# Editing an antibody against a MoaD/ThiS family protein

The target was a MoaD/ThiS family protein from a Paracoccaceae bacterium: MANVYLWSGVRALVDEENPLKIDGGNLEELLDNLIISYPNLKAIIQEGVSFSVDNKLVMSSTVERIKENSEVYIFQKISGG

The starting binder was an antibody Fv with heavy and light variable domains: VH: QVQLVQSGAEVKKPGSSVKVSCKASGGTSEISTTSWVRQAPGQGLEWMGWISHFDGETNYAQKFQGRVIITADESSNTAYMELNSLKSEDTAVYYCAKVEFYIEKPGYPPEIIGLNIWGQGTMVTVSS VL: DIVLTQTPLSLPVSLGDQASISCRSSQSLLTLYGENYLHWYLQKPGQSPKLLIYKASNRASGVPDRFSGSGSGTDFTLKISRVEAEDLGVYFCSQDKDDDNITFGAGTKLELK

A model of the two together, with the target as the first chain:
Amino acid sequence: MANVYLWSGVRALVDEENPLKIDGGNLEELLDNLIISYPNLKAIIQEGVSFSVDNKLVMSSTVERIKENSEVYIFQKISGG
Amino acid sequence: QVQLVQSGAEVKKPGSSVKVSCKASGGTSEISTTSWVRQAPGQGLEWMGWISHFDGETNYAQKFQGRVIITADESSNTAYMELNSLKSEDTAVYYCAKVEFYIEKPGYPPEIIGLNIWGQGTMVTVSS
Amino acid sequence: DIVLTQTPLSLPVSLGDQASISCRSSQSLLTLYGENYLHWYLQKPGQSPKLLIYKASNRASGVPDRFSGSGSGTDFTLKISRVEAEDLGVYFCSQDKDDDNITFGAGTKLELK
């Protein structure tokens, strides 16, 4: 399982402490499983969010590989301010 | 502390172009953006566009589409704003401003805050 | 475009007064997760703007607690509990909920009577 960390903006919607333990061999599978476990995150993820996997920013969710105990950070979409 | 230093004031003729530089120093994060905001004399603030330093994606205000080009040279931590086909109405102070994000602690994802770092401004005067 | 309307445009005060500045948005700035993408800046005479309040109610680093922000959705307020000379200048609200078209209010000039 990966360790998934959500930023404070969505923490109230989850009602659990970081990290969330979620299965997935890549980021796409991980996000699918996250939405299955927490359906109220679906619209937020579809609107757009940013990702970090093992301290590396990710440009595409379909390619990034997830290992056992990977640290996955989900945070606000990068903006211009 | 991140600091933004902009290129010096410029005087331009109508129809020409200007390219203003904005150099970041003092240790920037990988997750950052640079916006360009201008202010005509005695007027308010007008956003022109921004660039993501992560993937180079740009967004331009509709008013400036086709006239503004925002670029970055990541090796020098410098962003640029080029404004073409200058008119007298383009006389303004041009600011660069940044949003910076930090992942400093495990378990604490970064949060977006507004434009928290501003350059000193570059006066561009367009006169015939 | 999301239009931000500030009132008043000019606010004469005496030092020590309480001041209140309004920003109204043409569209809701409230996200699906309860954050408001509305920010406040102060531009002192001859200086660049400085971030005061982000996401409606959070003070930026180094901003005195006499500054407070409130509101949600379309109506937002910046309050200064006791105006000091260093607070004089032009206050702008800004929104970045639409990251393709960031906008500012016209500004409110806080000045001495």

Residues are numbered sequentially along each chain, not by an antibody scheme. All structures and binding outcomes came from computed models of the interface, not from measurement.

## The site

The target's C-terminal tail, Gln76 to Gly81, lay between the antibody's chains. Heavy CDR-H1 and CDR-H2 covered a hydrophobic patch around target Leu57 and Met59, while CDR-H3 crossed the strands bearing Tyr5, Tyr73 and Phe75. Light CDR-L1 met target Trp7, Gly9, Val10 and Ile44.

Each variant was compared with the baseline, the best design up to that point. Edits were carried forward only when they produced a new baseline.

## Heavy F54W and L115Y, light D96N

Together, these edits were predicted to weaken binding. In CDR-H2, heavy Trp54 covered target Leu57, Val58 and Met59 as phenylalanine had. In CDR-H3, heavy Tyr115 kept leucine's contact with target Gly81 and added a hydrogen bond to the Gly80 backbone. Light Asn96 in CDR-L3, however, lost aspartate's hydrogen bond to target Ser79. Crowding or altered bonding around the tail may have contributed, but no edit was isolated.

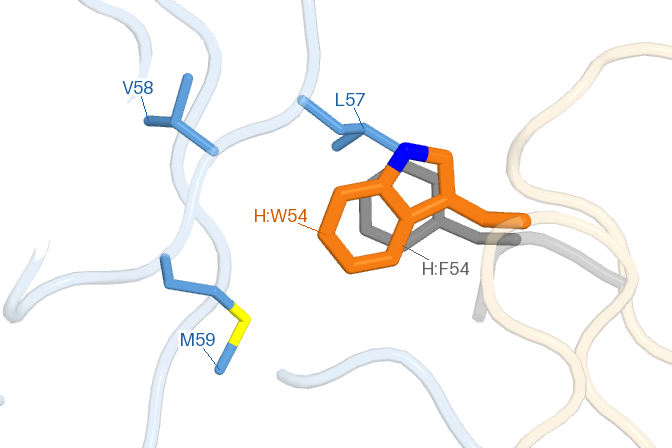
Heavy F54W beside Leu57, Val58 and Met59, with the old side chain gray, the new one orange and target residues blue. Each close-up shows one of several predicted models, with close polar atoms joined by dashes; only those that persist from model to model count as bonds in the text.

## Light E35S and Y37L

This CDR-L1 pair was predicted to be harmless but no improvement. Light Ser35 gave up glutamate's contact with target Gly9. Light Leu37, lacking tyrosine's hydroxyl, could not hydrogen-bond to target Gln76 and only grazed it. Neither original contact appeared essential.

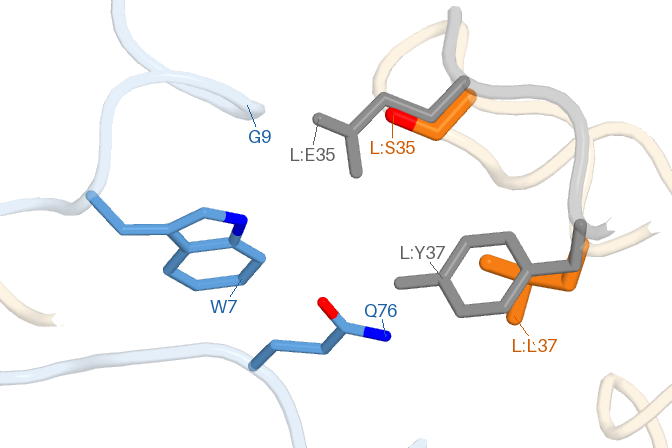
Light E35S and Y37L with target Trp7, Gly9 and Gln76.

## Heavy V99K and G114P

These CDR-H3 edits were predicted to weaken binding severely. Heavy Val99 and Gly114 had lain at the edge of contact with the tail's tip, and the variant could not be reliably placed on the target. Lysine may have brought a long, charged side chain into a confined space, or proline may have forbidden a backbone shape that glycine allowed.

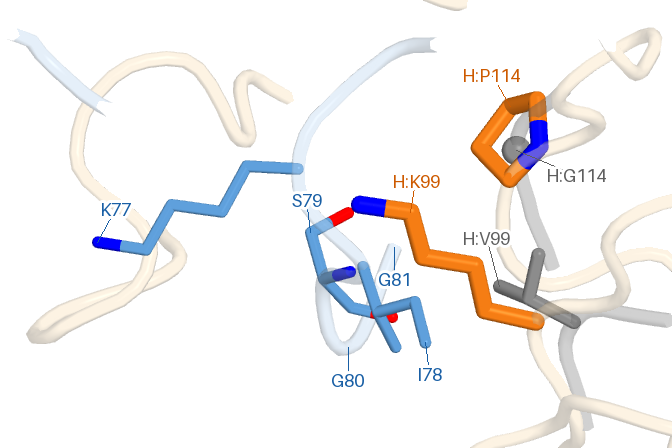
Heavy V99K and G114P laid onto the baseline pose, with target Lys77 through Gly81.

## Heavy F54L

Predicted binding was essentially unchanged by F54L. Heavy Leu54 still rested against target Leu57 and Met59, although it lost phenylalanine's contact with Val58. This patch apparently accepted a hydrophobic side chain without an aromatic ring.

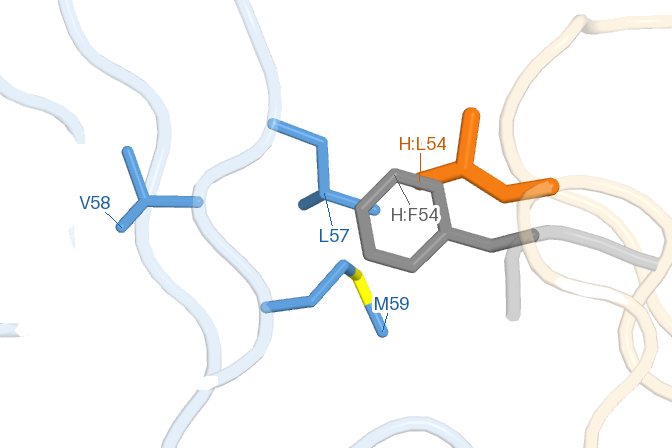
Heavy F54L beside target Leu57, Val58 and Met59.

## Heavy I31L and P110L, light Y33R

The combination was predicted to be harmful. Heavy Ile31 in CDR-H1 had spanned target Leu57, Phe75 and Ile78, whereas leucine reached only Leu57. Heavy Leu110 in CDR-H3 largely lost proline's contact with Phe75. Light Arg33 in CDR-L1 formed a salt bridge with target Glu47 but left Gly9, and neighboring light Leu32 lost target Ile44. The new charge pair probably could not repay the packing lost across these sites.

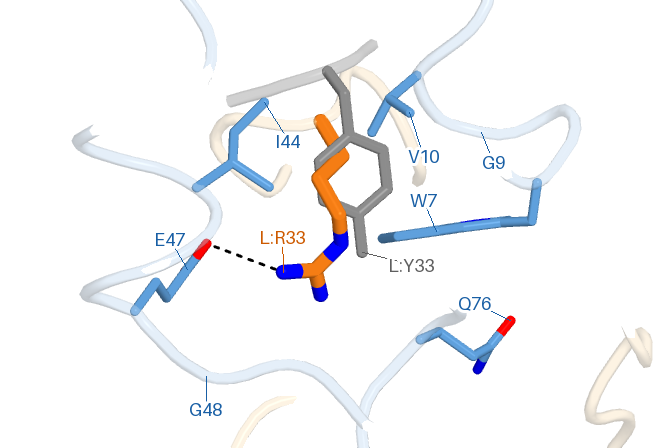
Light Y33R with target Trp7, Gly9, Val10, Ile44, Glu47, Gly48 and Gln76.

## Heavy P106L, light Y37N and I102Q

These edits were predicted to be neutral overall. Heavy position 106 in CDR-H3 lost its faint contact with target Tyr73, and light Asn37 did not hold Gln76. Light Gln102 in CDR-L3 kept isoleucine's contact with target Gly80 but not Gly81. Light Asp96 also lost its hydrogen bond to target Ser79, so that bond alone seemed an inadequate explanation for the earlier result involving D96N.

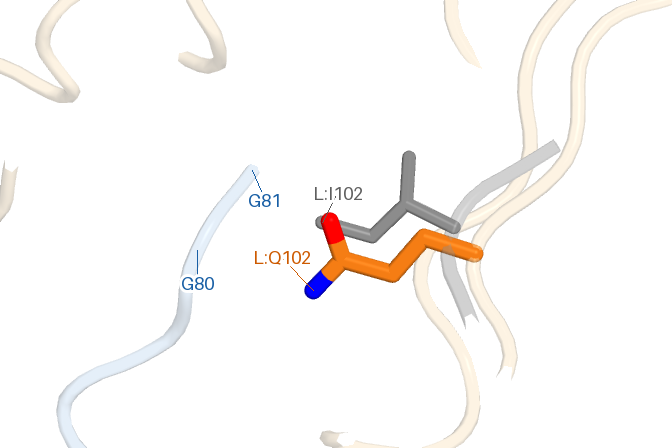
Light I102Q beside target Gly80 and Gly81.

## Heavy F101I and P106I

Placing isoleucine at both CDR-H3 positions was predicted to be harmless, without benefit. Heavy Phe101 and Pro106 had only brushed target Ile78 and Tyr73, respectively, and neither replacement made lasting contact. Nearby, heavy Tyr108 reached target Arg11 while heavy Gly107 lost its backbone hydrogen bond to Tyr73, changes that may have offset each other.

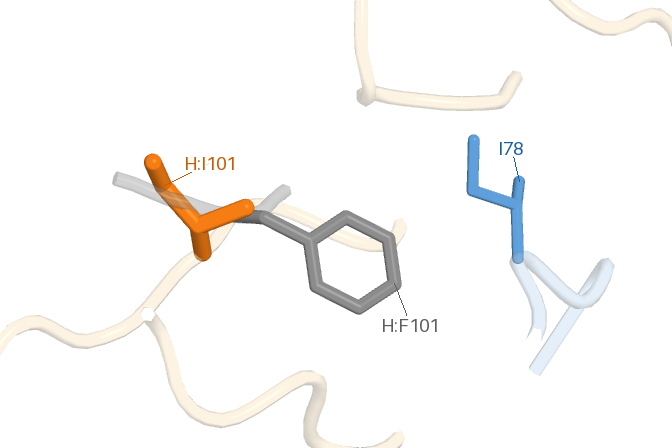
Heavy F101I near target Ile78.

## Light D99N

On its own, this CDR-L3 edit was predicted to weaken binding. Light Asp99 had formed a salt bridge with target Lys77 and lain against Ser79. Asparagine, similar in shape but uncharged, lost the bridge and most of the Ser79 contact. Heavy Thr33 and Ser35 also lost their hydrogen bonds to the backbone of target Ser79 and Gly80. The penalty plausibly reflected a wider loosening of the tail, with nothing gained in exchange.

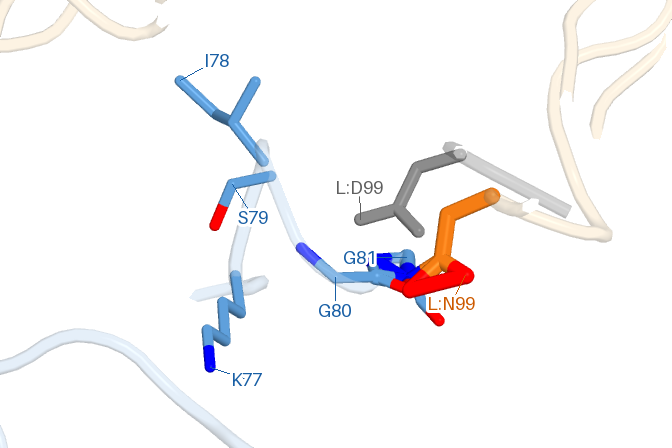
Light D99N with target Lys77 through Gly81.

## Light Y33W and Y37T

No appreciable change in binding was predicted for this pair. Light Trp33 retained tyrosine's contacts with target Trp7, Gly9, Val10 and Ile44, and its larger ring reached Gln76. Light Thr37, meanwhile, lost hold of Gln76. A gain and a loss may have cancelled, though this variant could not separate them.

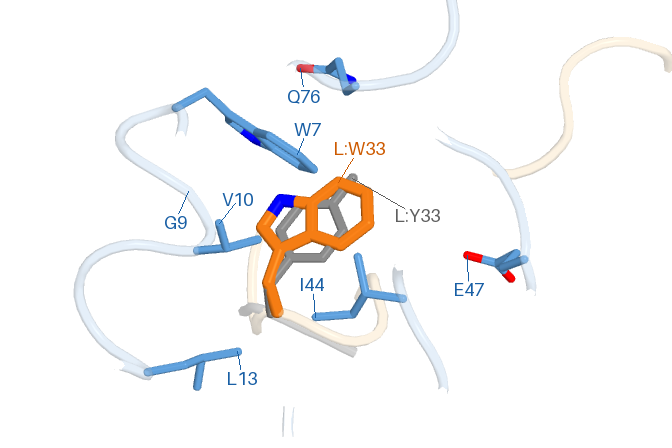
Light Y33W with target Trp7, Gly9, Val10, Leu13, Ile44, Glu47 and Gln76.

## Heavy D55T

This CDR-H2 edit was predicted to be harmless. Heavy Thr55 settled against target Met59, which aspartate had scarcely reached. Threonine's methyl group suits a methionine neighbor, but the added contact was apparently too small to earn an advantage.

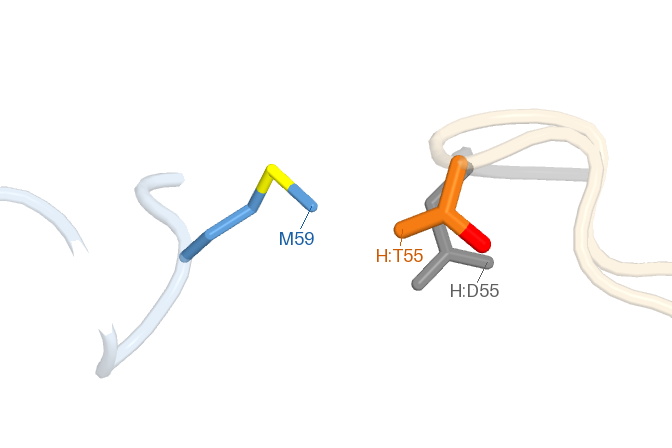
Heavy D55T beside target Met59.

## Heavy K105E

Reversing this CDR-H3 charge left predicted binding about the same. Both lysine and glutamate at heavy position 105 made only glancing contact with target Tyr73, and neither had a charged partner on the target.

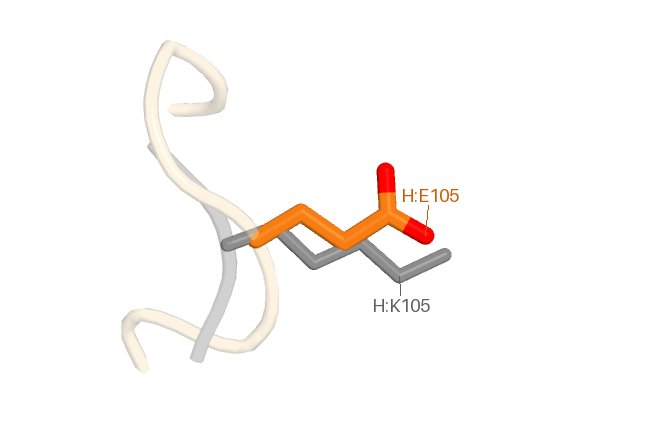
Heavy K105E, with no target residue close enough to be drawn.

## Heavy S52L and I112P, light Y37E

Together, these edits were predicted to strengthen binding, and the variant became the baseline. In CDR-H2, heavy Ser52 had hardly reached target Ile78, whereas leucine packed against both Ile78 and Met59. In CDR-H3, heavy Pro112 stayed against target Gln76 but lost isoleucine's backbone hydrogen bond to it. Light Glu37 hydrogen-bonded to Gln76 in tyrosine's place, and heavy Glu30 gained a bond to the target Leu57 backbone. Fuller hydrophobic packing and a stiffer loop were plausible explanations, but credit belonged to the set.

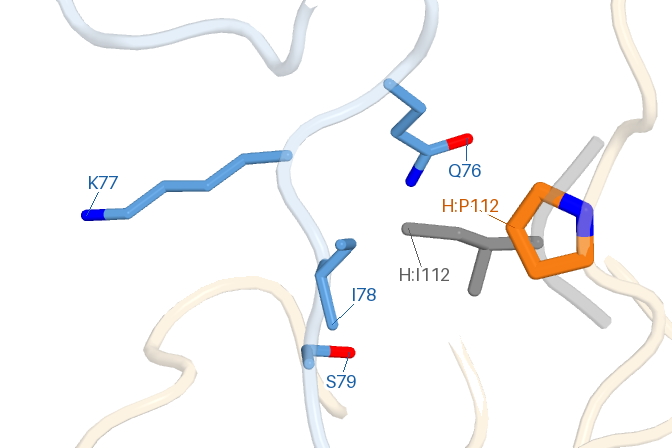
Heavy I112P with target Gln76, Lys77, Ile78 and Ser79.

## Light Y33F

Removing the hydroxyl was predicted to be neutral. Light Phe33 kept target Trp7, Gly9 and Val10, and exchanged tyrosine's Ile44 contact for one with Gln76. The ring seemed to matter more than its polar tip.

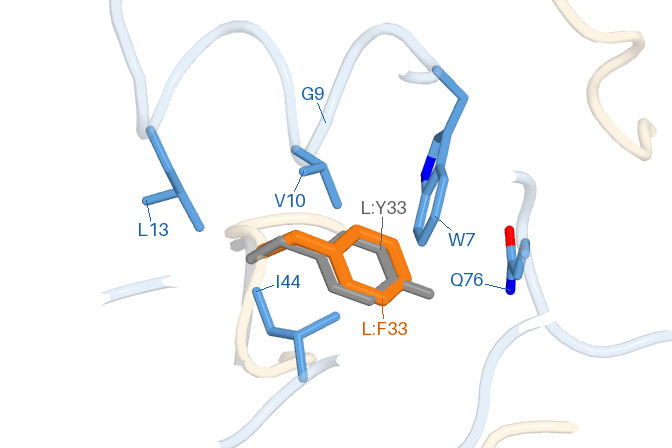
Light Y33F with target Trp7, Gly9, Val10, Leu13, Ile44 and Gln76.

## Light Y33W

Tried alone, Y33W was predicted to be helpful and was carried into a new baseline. Light Trp33 added target Gln76 while keeping Trp7, Gly9, Val10 and Ile44, and heavy Thr33 regained contact with target Ser79. The broad indole ring probably filled this largely nonpolar surface better. Its earlier neutral result had come with Y37T and a different baseline, either of which could have masked the benefit.

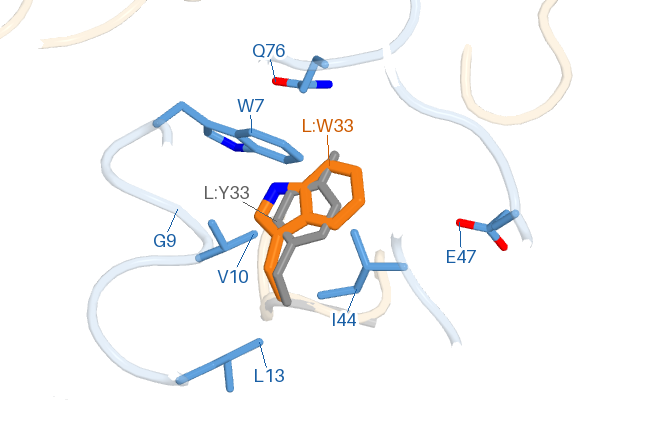
Light Y33W with target Trp7, Gly9, Val10, Leu13, Ile44, Glu47 and Gln76.

## Heavy E111S, light W33F and D99K

This variant was predicted to weaken binding. In CDR-H3, heavy Glu111 had lain against target Trp7 and hydrogen-bonded to the side chain and backbone of Ser8, but the shorter serine hardly reached either residue. Light Phe33 touched the same residues as tryptophan with a smaller ring. Light Lys99 lost the salt bridge and put a positive charge near target Lys77. Any of these could have contributed.

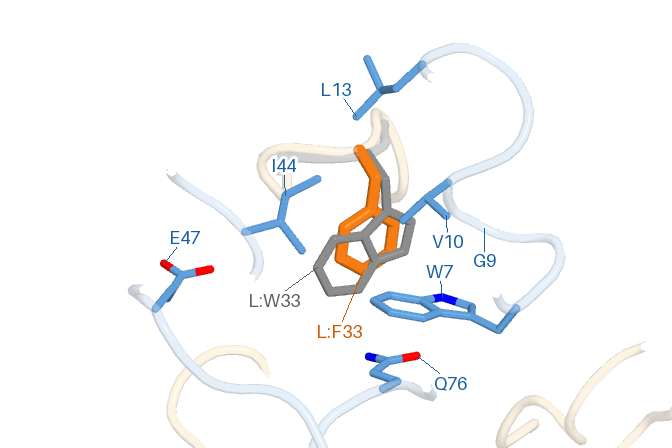
Light W33F with target Trp7, Gly9, Val10, Leu13, Ile44, Glu47 and Gln76.

## Light D99T and I102P

The CDR-L3 pair was predicted to strengthen binding and became the baseline. Light Thr99 gave up the salt bridge but, unlike asparagine, packed against target Lys77 and Ser79. Light Pro102 kept target Gly81 and left Gly80. Heavy Thr33 lost target Ser79, while heavy framework Trp47 gained both terminal glycines and heavy Trp50 gained Ile78. The tail seemed to have settled into packing that made the salt bridge dispensable, although neither edit was tested alone.

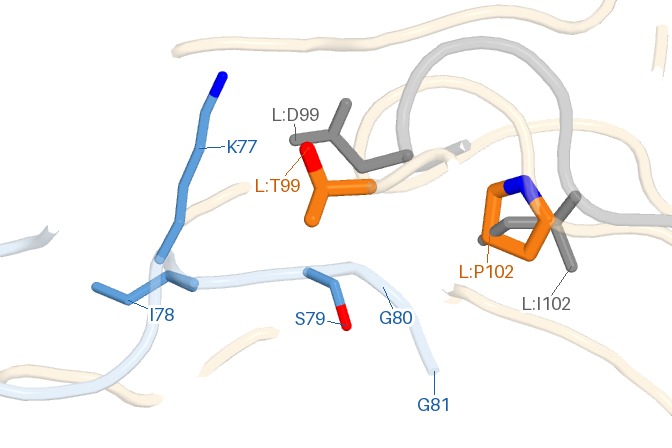
Light D99T and I102P with target Lys77 through Gly81.

## The final design

The best design carried heavy S52L and I112P with light Y33W, Y37E, D99T and I102P: VH: QVQLVQSGAEVKKPGSSVKVSCKASGGTSEISTTSWVRQAPGQGLEWMGWILHFDGETNYAQKFQGRVIITADESSNTAYMELNSLKSEDTAVYYCAKVEFYIEKPGYPPEPIGLNIWGQGTMVTVSS VL: DIVLTQTPLSLPVSLGDQASISCRSSQSLLTLWGENELHWYLQKPGQSPKLLIYKASNRASGVPDRFSGSGSGTDFTLKISRVEAEDLGVYFCSQDKDTDNPTFGAGTKLELK

It was predicted to bind far more strongly than the starting antibody, and its interface was modelled with confidence.

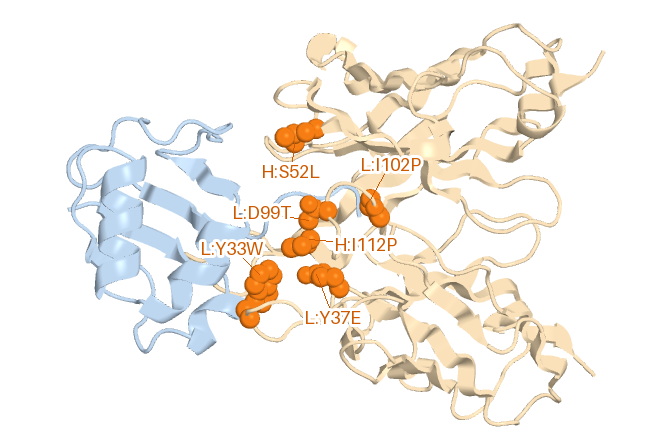
The final complex, with the target pale blue, the binder pale orange and side chains that differ from the start as orange spheres.

## What this target wants

The predictions favored close enclosure of the target's tail. Heavy Trp47, Trp50 and Leu115 and light Pro102 supplied nonpolar walls, with hydrogen bonds from heavy Ser35 and light Asp96. Light position 99 did well with aspartate pairing with target Lys77 or, alongside Pro102, with threonine packing against it.

On the target's body, the clearest predicted preference was a large aromatic at light position 33, ideally tryptophan, over Trp7, Gly9, Val10 and Ile44. The best model placed hydrophobic side chains at heavy positions 31, 52 and 54 around target Leu57, Met59, Phe75 and Ile78. It also kept heavy Pro109 across the strands, heavy Glu111 bonded to target Ser8, and light Glu37 and Lys55 bonded to target Gln76.

The predictions argued most strongly against heavy Lys99 combined with Pro114, and also against asparagine at light position 99. Variants that traded packing for a salt bridge, added bulk around the tail or put lysine near target Lys77 also fared worse, though always with accompanying edits. Changes at peripheral heavy positions 55, 101, 105 and 106 offered no predicted gain.